Nanobody design against the flagellar protein FliJ

The target is FliJ from Erythrobacteraceae, possibly a single domain of it: MTSDKTRLRRARLIERVRSAEQRKAASEAHRAEAIRLKLEQLSERTHSLAQLYALRDTAADAADLRGAAILGAHLRELGHTASRQASAARREADDRLADLAAAERRLQRAEESRRELHRSILDQLGRVHFTPARKTGPAR

The starting nanobody, numbered sequentially along its chain, is: EVKLVESGGGLVQPGGSLRLSCAASGSISSFYFIGWYRQTPGKQRDLVADIFRDGDTDYGDSVKGRFTISRDNTKNTVYLQMNSLKPEDTAVYYCYGFGSLGGEYWGQGTQVTVSS

Predicted complex (target, then binder):
Amino acid sequence: MTSDKTRLRRARLIERVRSAEQRKAASEAHRAEAIRLKLEQLSERTHSLAQLYALRDTAADAADLRGAAILGAHLRELGHTASRQASAARREADDRLADLAAAERRLQRAEESRRELHRSILDQLGRVHFTPARKTGPAR
Amino acid sequence: EVKLVESGGGLVQPGGSLRLSCAASGSISSFYFIGWYRQTPGKQRDLVADIFRDGDTDYGDSVKGRFTISRDNTKNTVYLQMNSLKPEDTAVYYCYGFGSLGGEYWGQGTQVTVSS
Repeated sequence: MTSDKTRLRRARLIERVRSAEQRKAASEAHRAEAIRLKLEQLSERTHSLAQLYALRDTAADAADLRGAAILGAHLRELGHTASRQASAARREADDRLADLAAAERRLQRAEESRRELHRSILDQLGRVHFTPARKTGPAR
Repeated sequence: EVKLVESGGGLVQPGGSLRLSCAASGSISSFYFIGWYRQTPGKQRDLVADIFRDGDTDYGDSVKGRFTISRDNTKNTVYLQMNSLKPEDTAVYYCYGFGSLGGEYWGQGTQVTVSS
């Protein structure tokens, strides 16, 4: 009985630590997802702006065409940069989601181990310790 | 990263004693618990003994009363004093630590053989 209590203490401790890991991994995944979404929106808006300016470029006179060409090149460069940042943020978010999935699996294994041990202890106590208590007096 | 290295295994006659040591490359106070498991060929690793950060201890049923776990935080070492050794204590003994960041650390193991 004392050994069973210490074994359950160990299982509960592991479960508590795995739960804290899972909460940290979830927080980090949530943050990485938020960054990915913002950078994907920026990439979309930058691409749309670059495309809109390219359409304006076809309607301008000669002086406007030279100025528009310079601006168009800058906007395409910004769009390329925004796309690279969005891709990097996507990779970071995928990595944090993989970390979260691994933390969830470790927590699930710890929960299963603790439940099995607890069930085994209660079954053993039910056969030995609780049956006589029921025979000696009813509860409410 | 903490590394655990066991020592003190060997051949001993029944009724004899051995003292195993587990040296950690870092602070053992960072473990929630640290101790010893053993494994015989074809079987799962079984808890032999562990010690919690607060000094509370646990022992496997078959070694209770014969084995004593202790630690020295200044030497970052955990000891297993094994007395009244029996042939069924023959196994590879592994040091195991469960760290505060959730890491699991295993030593390479040390052979203990109890035979006449």

Nothing here was measured in an experiment; all structures and binding effects are computed predictions.

1. The template, meaning the best design so far, is initially the starting nanobody. Its Asp56 in CDR2 forms a salt bridge with target Arg9, Leu101 in CDR3 grazes target Glu21, and Ile34 in CDR1 makes no lasting contact. Should I34V/D56F/L101E be considered a predicted gain in binding? No, it fares far worse, and no reliable complex emerges. Removing a salt bridge and placing an acid near Glu21 are both possible causes.

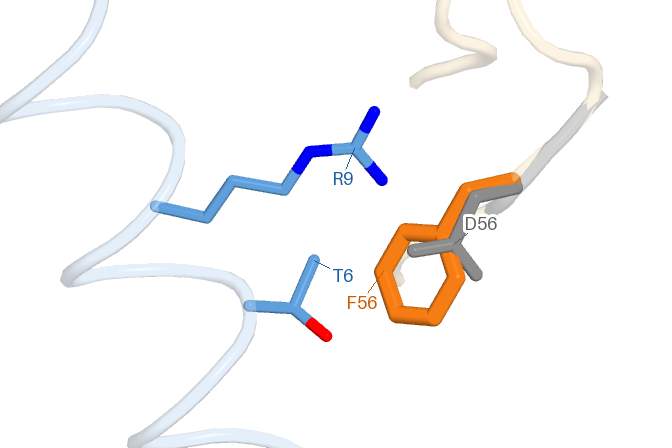
D56F near target Thr6 and Arg9, overlaid on the template's pose, with the old side chain gray, the new one orange and target residues blue. Only one of the repeated predictions is pictured each time, with dashes for its possible hydrogen bonds; some don't hold up in repeat predictions, and the text doesn't count them.

2. Binder Asp58 in CDR2 hydrogen-bonds to target Ser3, rests against Thr6 and pairs with Arg10. Does D58L compromise recognition of the target? No, predicted recognition improves, and this mutant becomes the template. Leu58 lies against target Thr6 and Arg7, while target Arg10 gains a hydrogen bond from binder Tyr37 and closer contact with binder Asp50. Leucine probably suits the threonine methyl group and arginine's hydrocarbon stem, and Arg10 still has an acidic partner.

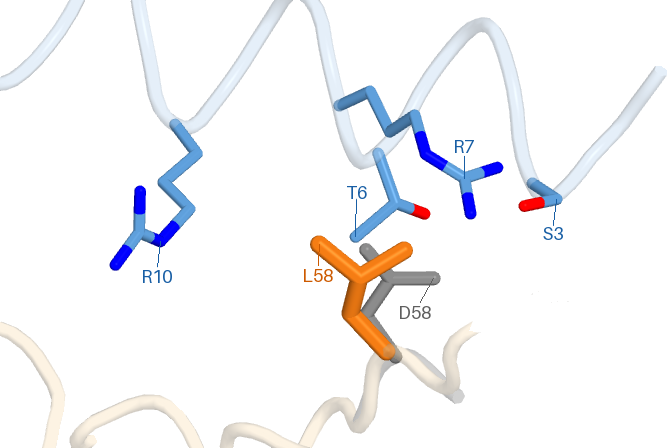
D58L with target Ser3, Thr6, Arg7 and Arg10.

3. In the binder's CDR1, Tyr32 covers target Leu13 and Val17, and Phe33 covers target Arg10, Leu13 and Ile14. Binder Asp56 still pairs with target Arg9. Would the binder bind better or worse after Y32V/F33L/D56L? Better, by prediction, and all three replacements enter the template. Val32 keeps only Leu13, Leu33 keeps all three partners, and Leu56 lies along Thr6 and Arg9. Aliphatic side chains seem to fit this helical face, though no single replacement can take the credit.

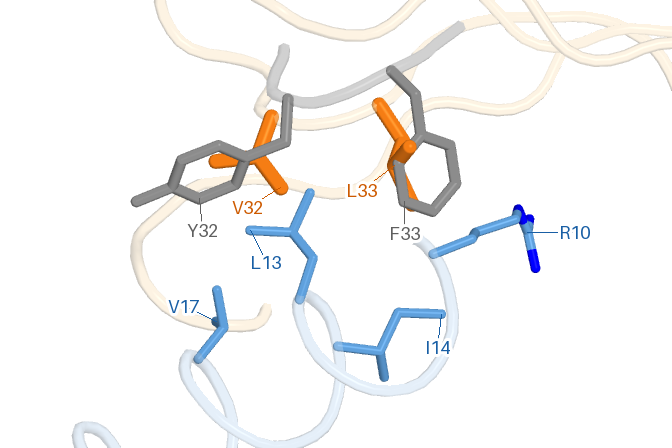
F33L and Y32V with target Arg10, Leu13, Ile14 and Val17.

4. Binder Leu33 meets target Arg10, Leu13 and Ile14, Tyr59 in CDR2 has a backbone hydrogen bond with target Arg7, and Phe98 in CDR3 sits against target Ile14, Val17 and Arg18. Would L33G/Y59A/F98Y hurt the binder's grip? Yes, predicted binding weakens greatly, and the mutant cannot be placed with confidence. Glycine removes a central nonpolar side chain and tyrosine brings a hydroxyl to a greasy patch, so either might be responsible.

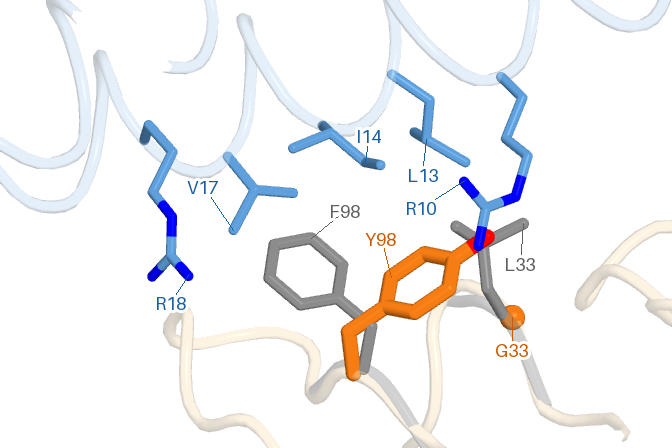
F98Y and L33G on the template's pose, with target Arg10, Leu13, Ile14, Val17 and Arg18.

5. Binder Asp54 in CDR2 forms a salt bridge with target Arg9. Should D54V count as a gain-of-binding mutant? No, the prediction is a large loss, with no dependable binding arrangement. With Leu56 in the template, Asp54 is the only acid paired with Arg9, and valine probably leaves that charge without a partner.

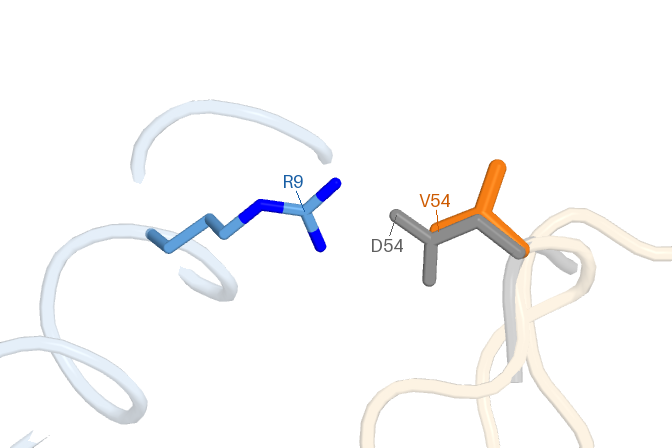
D54V on the template's pose, with target Arg9.

6. Binder Phe52 in CDR2 spans target Thr6, Arg9, Arg10 and Leu13. In CDR3, Tyr96 brushes target Arg10 and Phe98 covers target Ile14, Val17 and Arg18. Does F52L/Y96W/F98Y compromise recognition? Yes, predicted recognition suffers badly, and no convincing complex forms. Both broadly contacting phenylalanines change at once, and tryptophan adds bulk near Arg10, so the cause cannot be isolated.

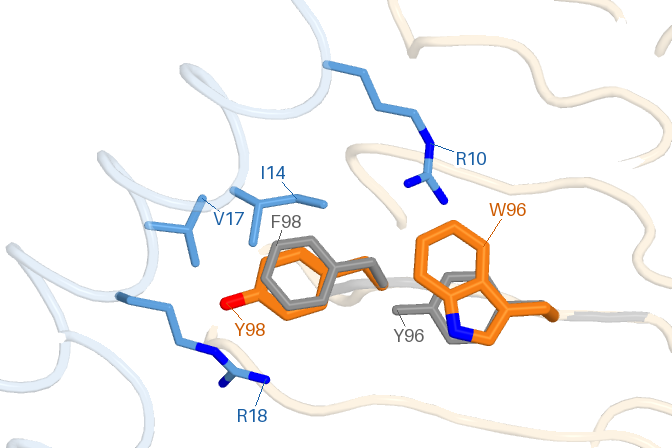
F98Y and Y96W on the template's pose, with target Arg10, Ile14, Val17 and Arg18.

7. Binder Leu33 and Phe52 both contact target Arg10 and Leu13, and binder Tyr96 just reaches Arg10. Would binding be better or worse after L33E/F52Y/Y96Q? Far worse, the prediction suggests, and the mutant's position on the target is unresolved. Glutamate might pair with an arginine, but at position 33 it would also put a charge against target Leu13 and Ile14. That is a plausible cost, although the other replacements may contribute.

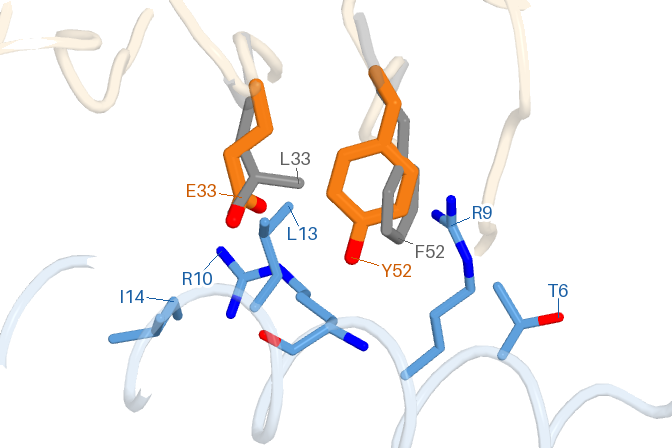
F52Y and L33E on the template's pose, with target Thr6, Arg9, Arg10, Leu13 and Ile14.

8. Binder Phe52 lies over target Thr6, Arg9, Arg10 and Leu13, and Leu58 now reaches target Arg10 as well as Thr6 and Arg7. Gly102 in CDR3 has a backbone hydrogen bond with target Arg18. Would F52D/L58T/G102W hurt the binder's grip? Yes, the modelled grip is much weaker. The binder shifts, with Asp52 only skimming Arg9 and Leu13, Thr58 keeping just Arg10, and Trp102 making no consistent contact. Loosening several parts of the interface together probably explains the loss.

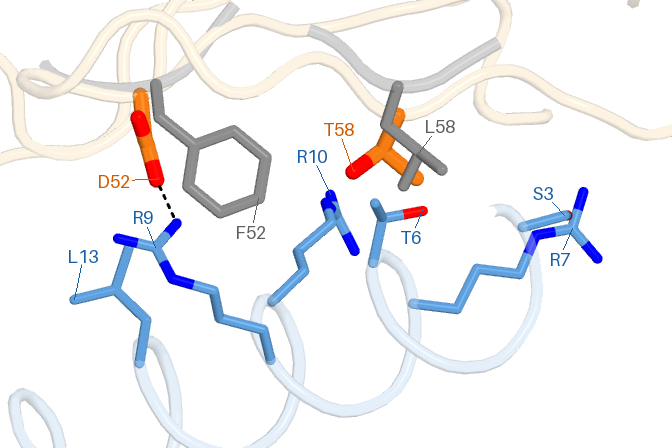
L58T and F52D with target Ser3, Thr6, Arg7, Arg9, Arg10 and Leu13.

9. Binder Gly99 in CDR3 makes only glancing contact with target Val17. Should G99I be considered a gain in binding? No, predicted binding falls sharply, and no trustworthy complex is found. So faint a contact does not explain this. Glycine may permit a loop shape that a branched side chain cannot, one that positions neighboring binder Phe98.

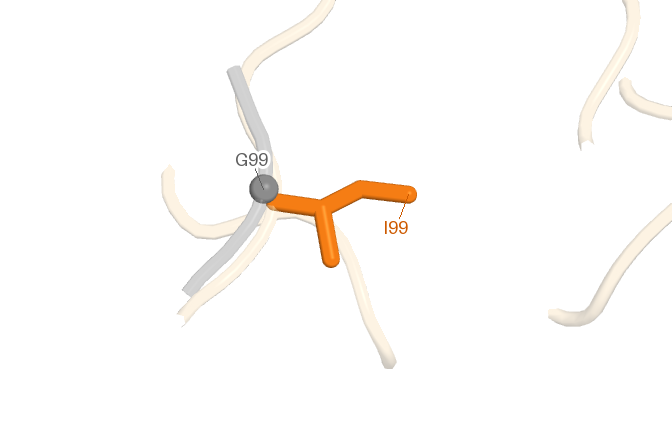
G99I on the template's pose, with no target residue near enough to draw.

10. Binder Tyr59 bonds through the backbone with target Arg7, Tyr96 grazes target Arg10, and Phe98 covers target Ile14, Val17 and Arg18. Does Y59L/Y96S/F98L compromise recognition? Yes, predicted recognition is plainly poorer. The binder moves, leaving Leu98 with only Ile14, Leu59 faintly touching target Thr6, and Ser96 without a regular partner. Binder Val32 trades target Leu13 for Val17, and binder Leu33 loses Arg10 and Leu13. New contacts from binder Asp46 to target Met1, including a hydrogen bond to its backbone, apparently cannot offset the thinner central packing.

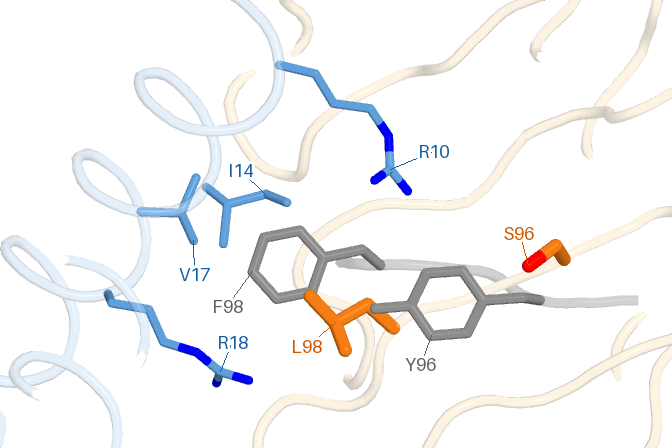
F98L and Y96S with target Arg10, Ile14, Val17 and Arg18.

11. Binder Phe98 rests on target Ile14, Val17 and Arg18. Would the binder do better or worse after F98H alone? Much worse, according to the prediction, which yields no credible complex. Histidine keeps a flat ring but is smaller and more polar. The patch seems to need a large nonpolar ring, consistent with the losses in the mixed mutants carrying tyrosine or leucine here.

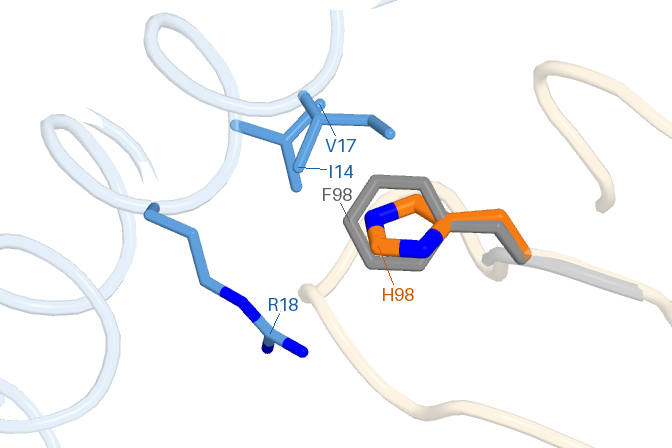
F98H on the template's pose, with target Ile14, Val17 and Arg18.

12. Binder Tyr59 contributes a backbone hydrogen bond with target Arg7. Would Y59E hurt the binder's grip? No, predicted binding holds about steady, and the template keeps Tyr59. Glu59 has only a slight contact with target Ser3, and the hydrogen bond no longer appears. Neither that bond nor the ring seems essential, so the earlier losses involving position 59 more likely came from the accompanying replacements.

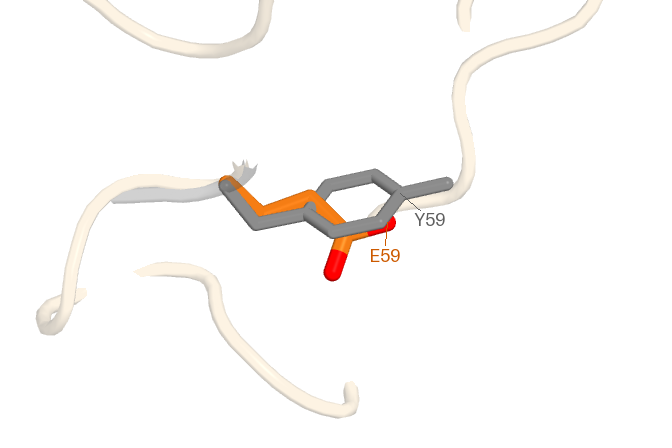
Y59E, with no target residue close enough to show.

13. Binder Phe52 contacts target Thr6, Arg9, Arg10 and Leu13. Should F52D on its own be considered a gain-of-binding mutant? No, it is predicted to lose binding, though less severely than F52D/L58T/G102W. Asp52 forms a salt bridge with Arg9 and binder Val32 gains target Val17, but the ring's packing is gone and binder Leu47 loses Arg10. A second acid for Arg9 seems a poor exchange for that broad surface.

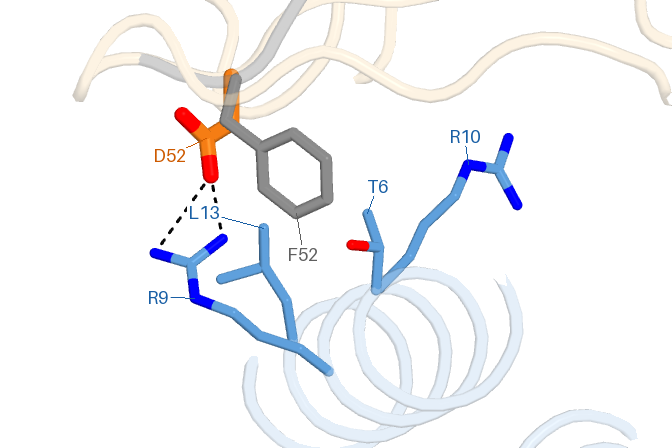
F52D with target Thr6, Arg9, Arg10 and Leu13.

14. Binder Leu33 sits against target Arg10, Leu13 and Ile14. In CDR2, Asp50 lies against target Arg10 and forms a salt bridge with it, while Asp54 pairs with target Arg9. Does L33W/D50F/D54E compromise recognition? Yes, the computed loss is severe, and no well-defined complex remains. Two large rings may crowd Arg10 just as it loses its acidic partner. Glu54 keeps its charge, but the effect of its extra length cannot be judged separately.

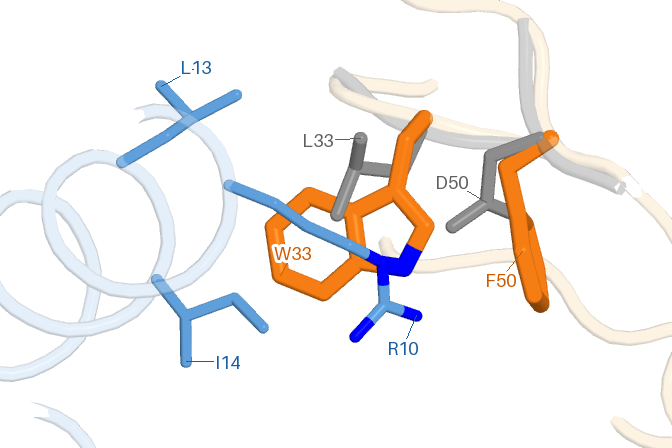
L33W and D50F on the template's pose, with target Arg10, Leu13 and Ile14.

15. The ring of binder Phe52 bridges target Thr6, Arg9, Arg10 and Leu13. Would binding be better or worse after F52G? Far worse, by prediction. Gly52 makes no sustained contact, and binder Leu47 again loses Arg10. Aspartate and glycine both give up the ring's packing, and the new salt bridge may be why aspartate costs less.

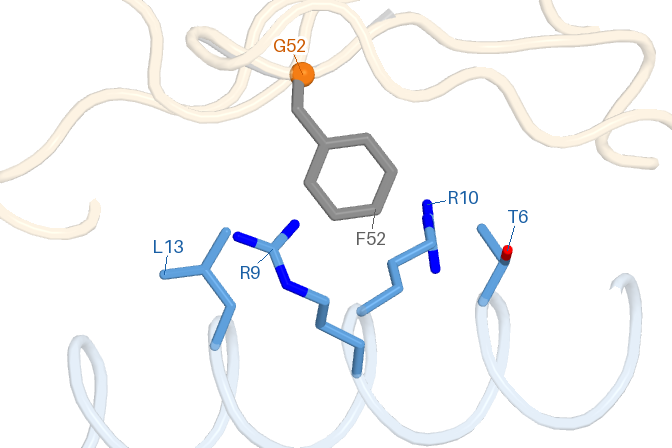
F52G with target Thr6, Arg9, Arg10 and Leu13.

16. Binder Leu58 lies against target Thr6, Arg7 and Arg10. Would L58D, which restores the starting residue, hurt the binder's grip? Yes, the expected weakening is large, and the mutant has no reliable placement. Asp58 did support a modelled complex in the starting nanobody, so the replacements at positions 32, 33 and 56 may have made the interface more dependent on leucine here.

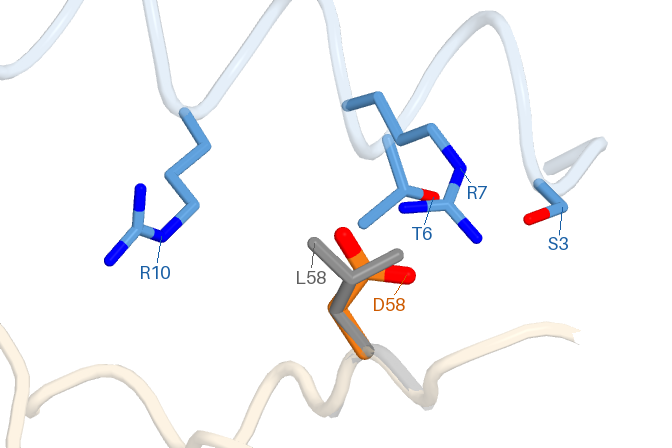
L58D on the template's pose, with target Ser3, Thr6, Arg7 and Arg10.

The best design overall is the template from mutant 3, carrying Y32V/F33L/D56L/D58L. Its predicted binding is far better than the starting nanobody's, and its modelled interface is moderately confident.

Its sequence is: EVKLVESGGGLVQPGGSLRLSCAASGSISSFVLIGWYRQTPGKQRDLVADIFRDGLTLYGDSVKGRFTISRDNTKNTVYLQMNSLKPEDTAVYYCYGFGSLGGEYWGQGTQVTVSS

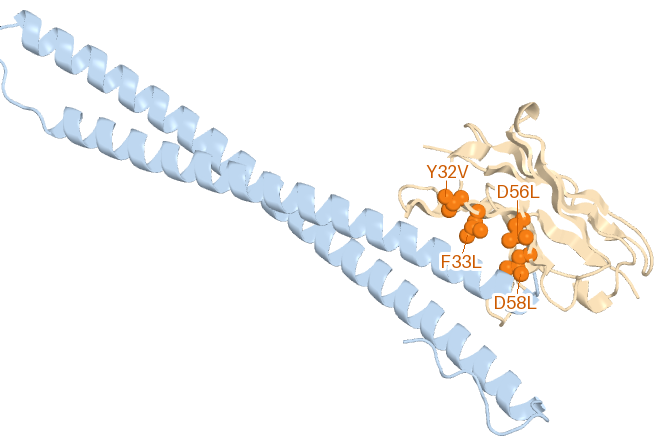
The whole final complex, with the target pale blue, the binder pale orange and side chains that differ from the start as orange spheres.

The predictions favor a binder that covers the target's helical face from Thr6 to Arg18 with nonpolar side chains while pairing its arginines with acids. Binder Phe52 and Phe98 carry broad contacts, and single replacements support a large nonpolar ring at each. Leucine is preferred to aspartate at binder position 58, while Val32, Leu33 and Leu56 are supported as a group.

Among the binder's acids, Asp54 opposite target Arg9 has the clearest support. Asp50, Asp61 and Glu104 pair with target Arg10, Arg7 and Arg18, respectively, but none was tested alone. Binder Gly99 is best kept as glycine, whereas position 59 tolerates glutamate.

The predictions disfavor shrinking either phenylalanine or making it polar, removing the last acid paired with Arg9, and putting a bulky branched residue at position 99. They also discourage adding acids simply because the target is rich in arginine: at binder positions 52 and 58, nonpolar contact fares better than a negative charge.